Editing a nanobody against the protein component of ribonuclease P

A glutamate stands out amid the arginines at this site on the ribonuclease P protein component from Lentisphaerota. It lies on a strand, alongside hydrophobic residues, with a helix and basic loops nearby. All structures here are computed, and every gain, loss or tie is likewise an estimate rather than a measurement.

The target sequence is MGRDPVQFGKATLKKEEKLCLHSEFDYVRCSGREFPGRLMLMVVAESPNPSGGIPRFGVICSRRFSGKAVIRNRARRLIKESFRLIKNNIRPCNVLFITRKALLGKKLLDVQKEMMYLLAKANFWIKND

The starting nanobody, numbered sequentially rather than by an antibody scheme, is QVQLQESGGGLVQAGGSLRLSCAASRSISGFFEMNWYRQPPGMQRELVATIWARGTTEYADSVKGRFTISRDRARNTVYLQMNSLKPEDTGVYYCNAADYDVIGDYEDEYWGQGTQVTVSS

Predicted complex (target, then binder):
């Protein structure tokens, strides 16, 4: 697992890069492979787009993670920012990240490292050659 | 609305086994996760085991190797097999299920009423 992201530089996160329909979440839940990490559970499925598509993500941050909305929103932002910074090295997929308690108090680098590790373990990480 | 009903608790001697069941009023295939929690006497409720939508299981360190979570989709039931029971496993055991609605940032979480497990030395 790499210590720093290969893709450095801020990339705009586009609307089509987010999962936003119930059916899209159902697709990942029903078709994806589960990869538990310490900070998050990643569930990743192949893109349903026949022309390959782009990497698309969603975040599930439940009240079980925290009852405080501000804390949940921070966790969502960390996942979103981590994905945004590394998305150019991700193969087309539909991926969900479910936050876990250990994510509380963690920083962007911590989240990004685990996200890259999980994506590599799932064979969705693209190395720069 | 989903109703969860636990059963299978009781009194057992240390070293014994129990199997808890959690029957759901509708298909359990619609949940991202199903969990067993326990509340020991005078303590806060703690997570014991999780089964995720695709079958991945996770356990608290204190029960690893002794407890097994499983499910039967045809019967809409989740189980907790508890082996090599210890007095510290005593508590009320709760079934929990979660489904997530990402639109609107809401979740549906359901709890059973609990079943008492008492392990005597």
């Amino acid at each position: 697992m790499g210590r720093d992201p290969v893709q450095f530089g801020k990339a705009t996160l586009k609307k089509e890069e987010k999962l936003c329909l119930h059916s899209e979440f159902d697709y990942v839940r029903c078709s994806g492979r589960e990869f538990p990490g310490r900070l998050m559970l990643m569930v990743v499925a192949e893109s349903p787009n026949p022309s390959g598509g782009i990497p698309r993500f969603g975040v599930i941050c439940s009240r079980r993670f925290s009852g405080k909305a501000v804390i949940r929103n921070r966790a969502r932002r960390l996942i979103k920012e981590s994905f945004r910074l590394i998305k150019n090295n991700i193969r087309p997929c539909n991926v969900l990240f479910i936050t876990r308690k250990a994510l509380l108090g963690k920083k962007l680098l911590d989240v990004q490292k685990e996200m890259m590790y999980l994506l590599a373990k799932a064979n969705f990480w693209i190395k720069n050659d | 609305q989903v109703q969860l009903q636990e059963s299978g608790g009781g009194l057992v001697q240390a070293g014994g086994s129990l199997r808890l069941s959690c029957a759901a009023s509708r298909s359990i295939s619609g949940f991202f996760e199903m969990n067993w929690y326990r509340q020991p006497p005078g303590m806060q409720r703690e997570l014991v085991a999780t089964i995720w939508a695709r079958g991945t299981t996770e356990y608290a360190d204190s029960v690893k190797g002794r407890f097994t979570i499983s499910r039967d989709r045809a019967r809409n039931t989740v189980y907790l097999q508890m082996n090599s029971l210890k007095p510290e496993d005593t508590g009320v055991y709760y079934c929990n299920a979660a489904d997530y609605d990402v639109i609107g940032d809401y979740e549906d979480e359901y709890w059973g009423q609990g079943t008492q497990v008492t392990v005597s030395s």

Initially, the binder's CDR2 hydrogen-bonds to that glutamate, target E34. Binder F32, W52 and Y100 cover hydrophobic side chains, while binder E33 and E58 pair with target R64 and R100. All edits are to the binder.

Step 1 combines F31→M and F32→L in CDR1 with Y100→F in CDR3, and the modelled interaction gets weaker. Originally, F31 only grazes target R29, F32 rests on target R29, I60 and L96, and Y100 on target I60 and S62. The variant has no reliable placement, perhaps because smaller side chains cover this patch less well.

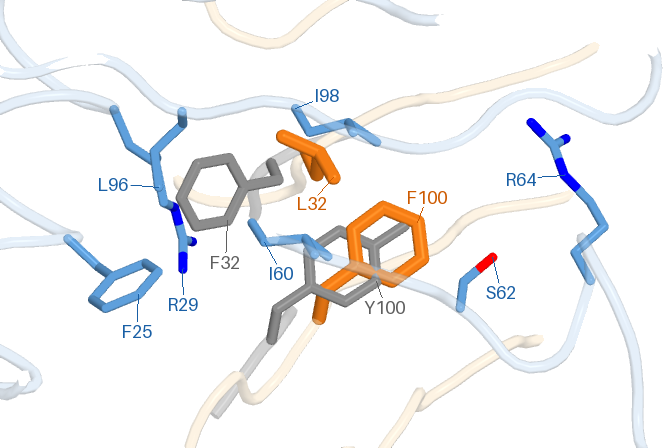
F32→L and Y100→F near target R29, I60 and S62, with old side chains gray, new ones orange and target residues blue. The close-ups each come from a single predicted structure, whose polar contacts are dashed; the discussion ignores those that don't recur across predictions.

Step 2 pairs S29→P with F32→L, which the calculation disfavors. Proline lacks the amide hydrogen that S29 may use in its backbone bond to target R29, and leucine again replaces the ring. No dependable complex emerges, and the starting design remains the running best.

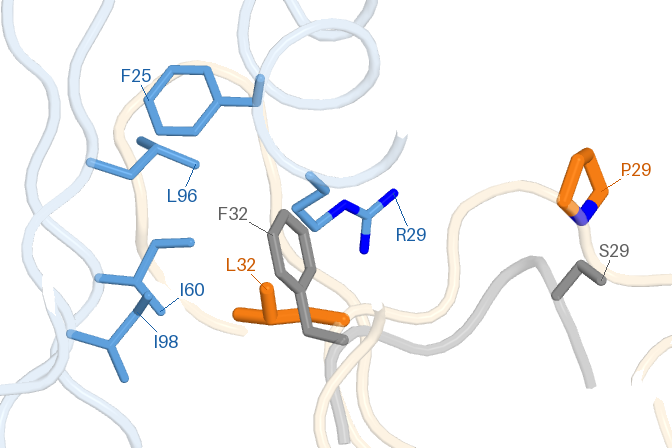
S29→P and F32→L beside target R29, I60 and L96.

Step 3 introduces A53→R in CDR2 and A98→Y in CDR3, and the modelled interaction gets stronger. A98 has no lasting contact, whereas Y98 hydrogen-bonds to target S62 and lies against R64, a good partner for an aromatic ring. R53 keeps the backbone bond to target E34 and reaches C30, although it approaches the like charge of R29. Binder D99 gains a salt bridge to that arginine, and F32 shifts toward target L41. Both edits enter the running best, their contributions unseparated.

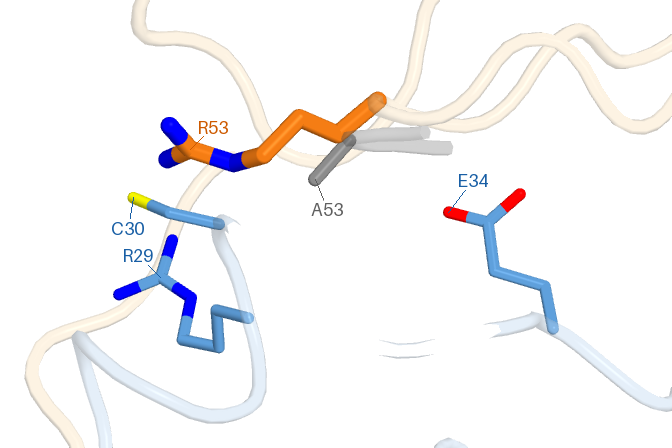
A53→R with target R29, C30 and E34.

In step 4, E33→V, I103→L and D105→N make the modelled interaction much weaker. In the running best, E33 and D105 form salt bridges with target R64 and R72, and I103 touches target L21 and H22. The variant cannot be placed with confidence, plausibly because two acids facing a basic surface are gone.

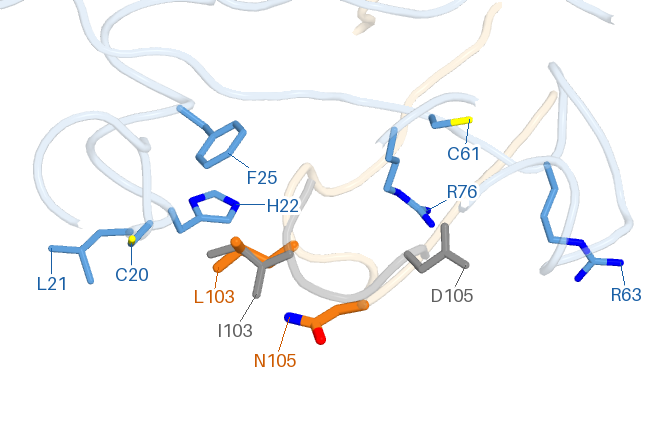
I103→L and D105→N near target L21, H22, R63 and R76.

Step 5 makes I103→A and Y106→K in CDR3, leaving the modelled interaction essentially unchanged. Alanine gives up isoleucine's contacts with target L21 and H22 and merely brushes F25, while neither residue at 106 engages the target. Bulk at 103 thus seems dispensable. The edits are not retained.

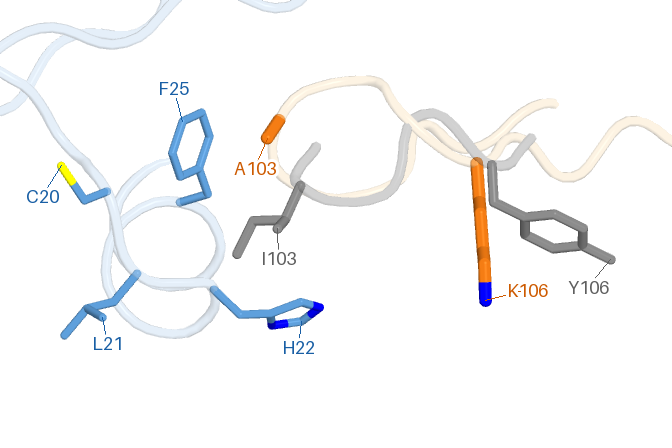
I103→A and Y106→K, shown with target L21, H22 and F25.

The calculation strongly disfavors step 6, E58→D with Y98→N. The shorter acid still pairs with target R100, but N98 loses the bond to target S62 and scarcely reaches R64. Binder E107 also releases the backbone of target R63. The missing tyrosine is the likelier cause, though it is not isolated.

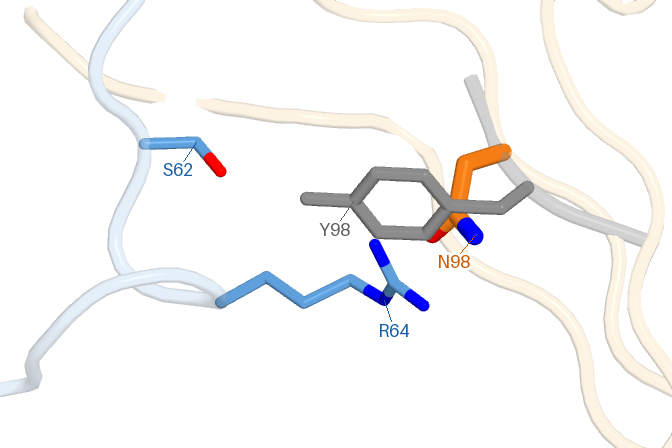
Y98→N beside target S62 and R64.

With F32→L, R53→H and D99→P in step 7, the modelled interaction weakens sharply. The edits remove the ring lying on target R29, L41 and I98, the arginine against target C30, and the acid paired with R29. Without a credible arrangement of the chains, these losses cannot be ranked.

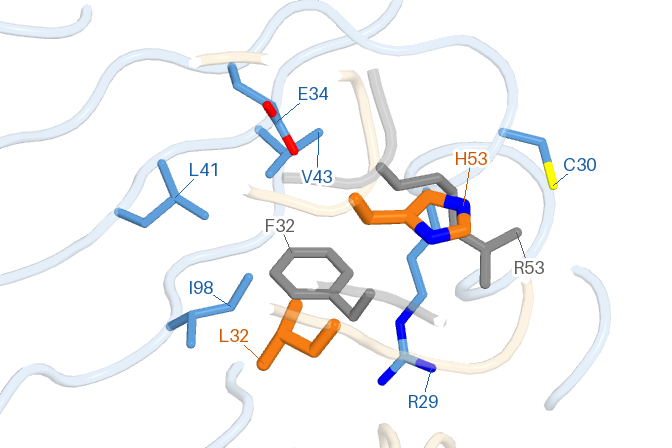
R53→H and F32→L among target R29, C30, E34, L41 and I98.

Step 8, E33→F with I103→L, is also heavily disfavored by the calculation and gives no reliable complex. Phenylalanine cannot replace the salt bridge to target R64. Since position 103 accepts alanine in step 5, the lost acid is the more plausible cause, although leucine might fit poorly there.

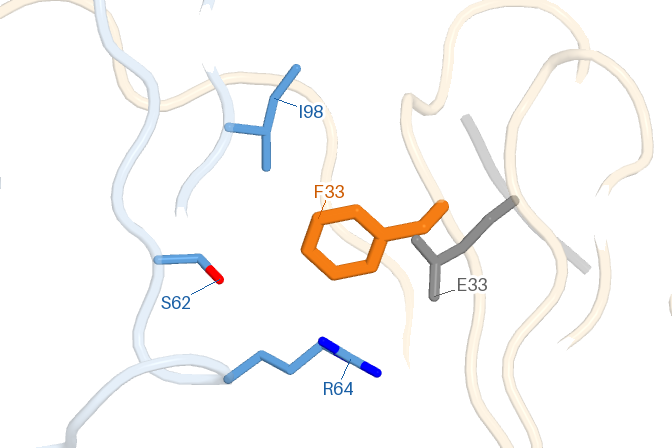
E33→F near target S62 and R64.

Step 9 brings Y98→R and E109→K into CDR3, and the modelled interaction becomes far weaker. Y98 engages target S62 and R64, and E109 lightly touches R64. Both replacements put positive charge near that arginine, so repulsion may explain why no convincing placement is found.

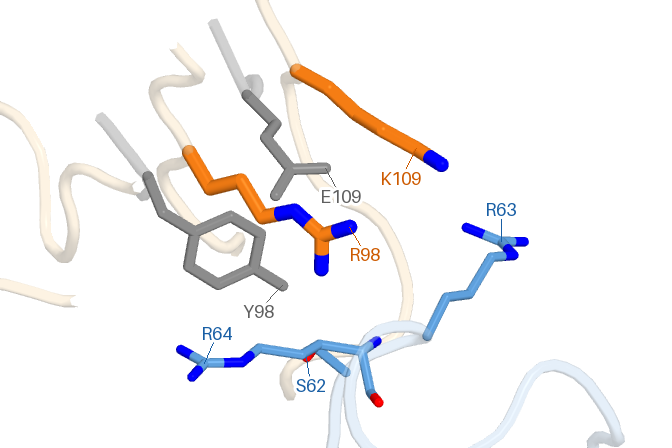
Y98→R and E109→K facing target S62, R63 and R64.

In step 10, Y98→R returns with V102→D, and the calculation disfavors the pair by a wide margin. V102 sits on target F25 and I60, where a carboxylate would probably lose water without gaining a partner. Either this or the loss of tyrosine could account for the unresolved binding position.

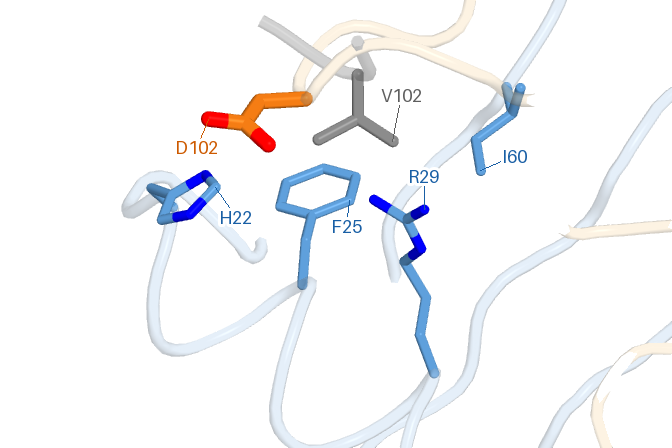
V102→D with target H22, F25, R29 and I60.

Step 11 edits CDR2 with T56→R and E58→Y, greatly weakening the modelled interaction. T56 hydrogen-bonds to target E34 and nestles against P36, while E58 pairs with target R100. Although arginine might seem to suit E34, no trustworthy complex results. The close fit of threonine, the salt bridge or both may be needed.

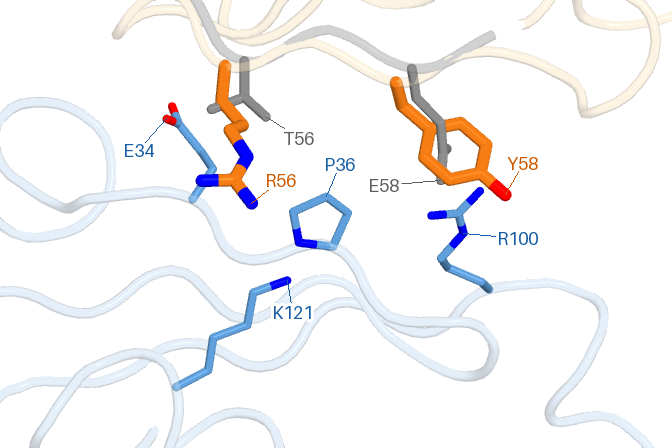
T56→R and E58→Y near target E34, P36 and R100.

Y98→N, Y100→I and D105→Y make up step 12, which the calculation strongly disfavors. CDR3 gives up the ring on target R64, the ring on target I60 and I98, and the acid paired with target R72. The variant has no settled position, leaving the cost of each edit unknown.

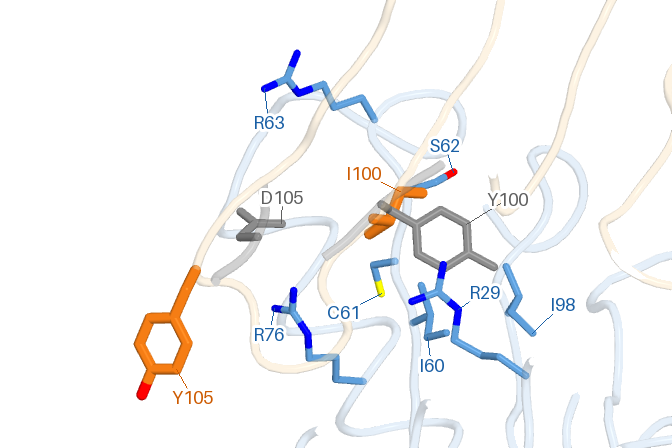
Y100→I and D105→Y with target I60, S62, R63 and R76.

For step 13, F32→M, E33→W and D105→E, the modelled interaction is much weaker. Flexible methionine replaces the ring on target R29, L41 and I98, and tryptophan removes the charge facing R64, while position 105 stays acidic. Again no reliable complex forms, consistent with the other variants lacking F32 or E33.

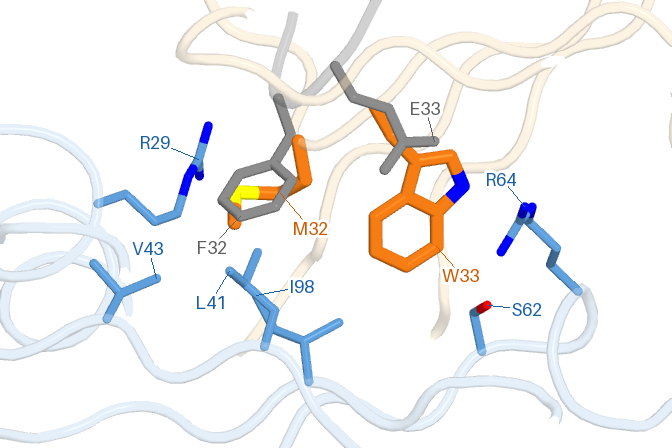
F32→M and E33→W among target R29, L41, R64 and I98.

Step 14 combines I103→A, G104→E and Y106→K, and the modelled interaction gets much stronger. A103 retains contact with target H22, while positions 104 and 106 hold no steady contact before or after. Nearby, binder D105 now pairs with target R63 and binder E107 bonds to the backbone of target R64. Binder R53 no longer crowds target R29. Only G104→E distinguishes this variant from step 5, so it makes the difference in this background, perhaps by restricting the loop or adding negative charge near a basic surface. All three edits join the running best.

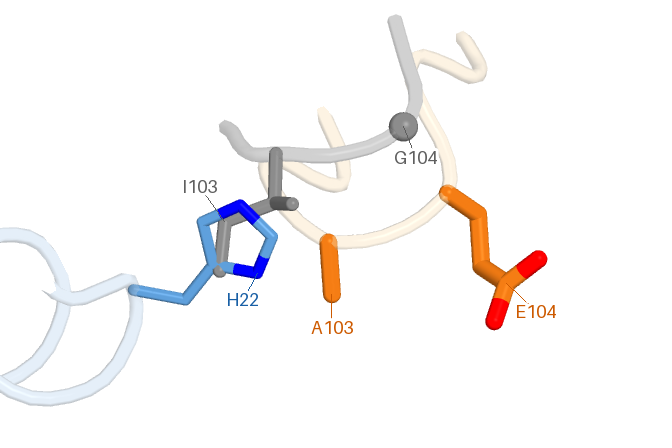
I103→A and G104→E with target H22, the earlier binder overlaid on the new pose.

Step 15 applies Y98→V and A103→I, and the modelled interaction is far weaker. Isoleucine extends the contact from target H22 across L19, C20, L21 and F25, but valine loses tyrosine's hold on target S62 and R64. The broader contact evidently fails to compensate, although neither edit is tested alone.

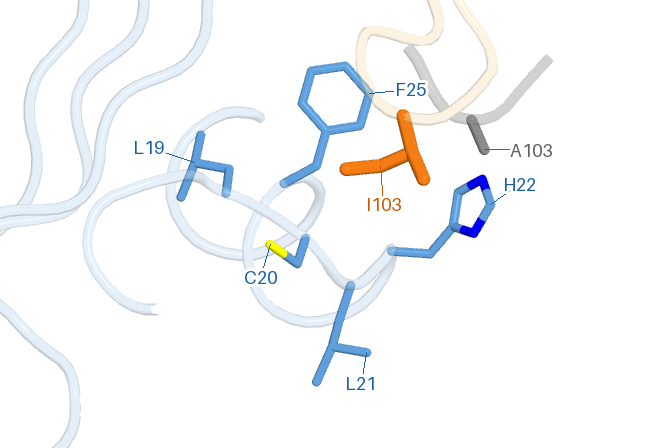
A103→I with target L19, C20, L21, H22 and F25, the earlier binder overlaid on the new pose.

The best design overall is that of step 14, carrying A53→R, A98→Y, I103→A, G104→E and Y106→K. The calculation favors it greatly over the start and models its interface confidently.

Its sequence is QVQLQESGGGLVQAGGSLRLSCAASRSISGFFEMNWYRQPPGMQRELVATIWRRGTTEYADSVKGRFTISRDRARNTVYLQMNSLKPEDTGVYYCNAYDYDVAEDKEDEYWGQGTQVTVSS

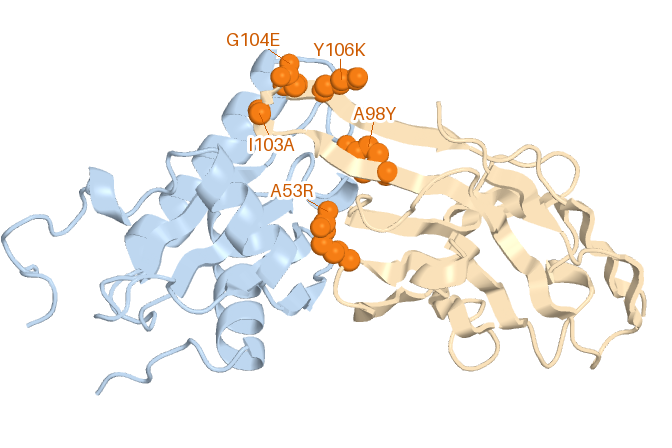
The final complex, with the target pale blue, the binder pale orange and side chains that differ from the start as orange spheres.

For this target, the predictions favor aromatic rings on hydrophobic patches and acids opposite arginines, though most of the evidence comes from grouped edits. Binder F32 covers target L41, V43 and I98, W52 covers P36 and L41, Y100 covers I60, and Y98 engages S62 and R64. Binder E33, E58, D99 and D105 pair with target R64, R100, R29 and R63, respectively. Target E34 is held by the CDR2 backbone and the small, polar T56. In CDR3, the preferred combination has hydrophobic V102 against target F25, alanine at 103, glutamate at 104, and E107 bonded to the backbone of target R63 and R64. The predictions argue against replacing the rings at 32, 98 and 100, removing the paired acids, or bringing positive charge near target R64.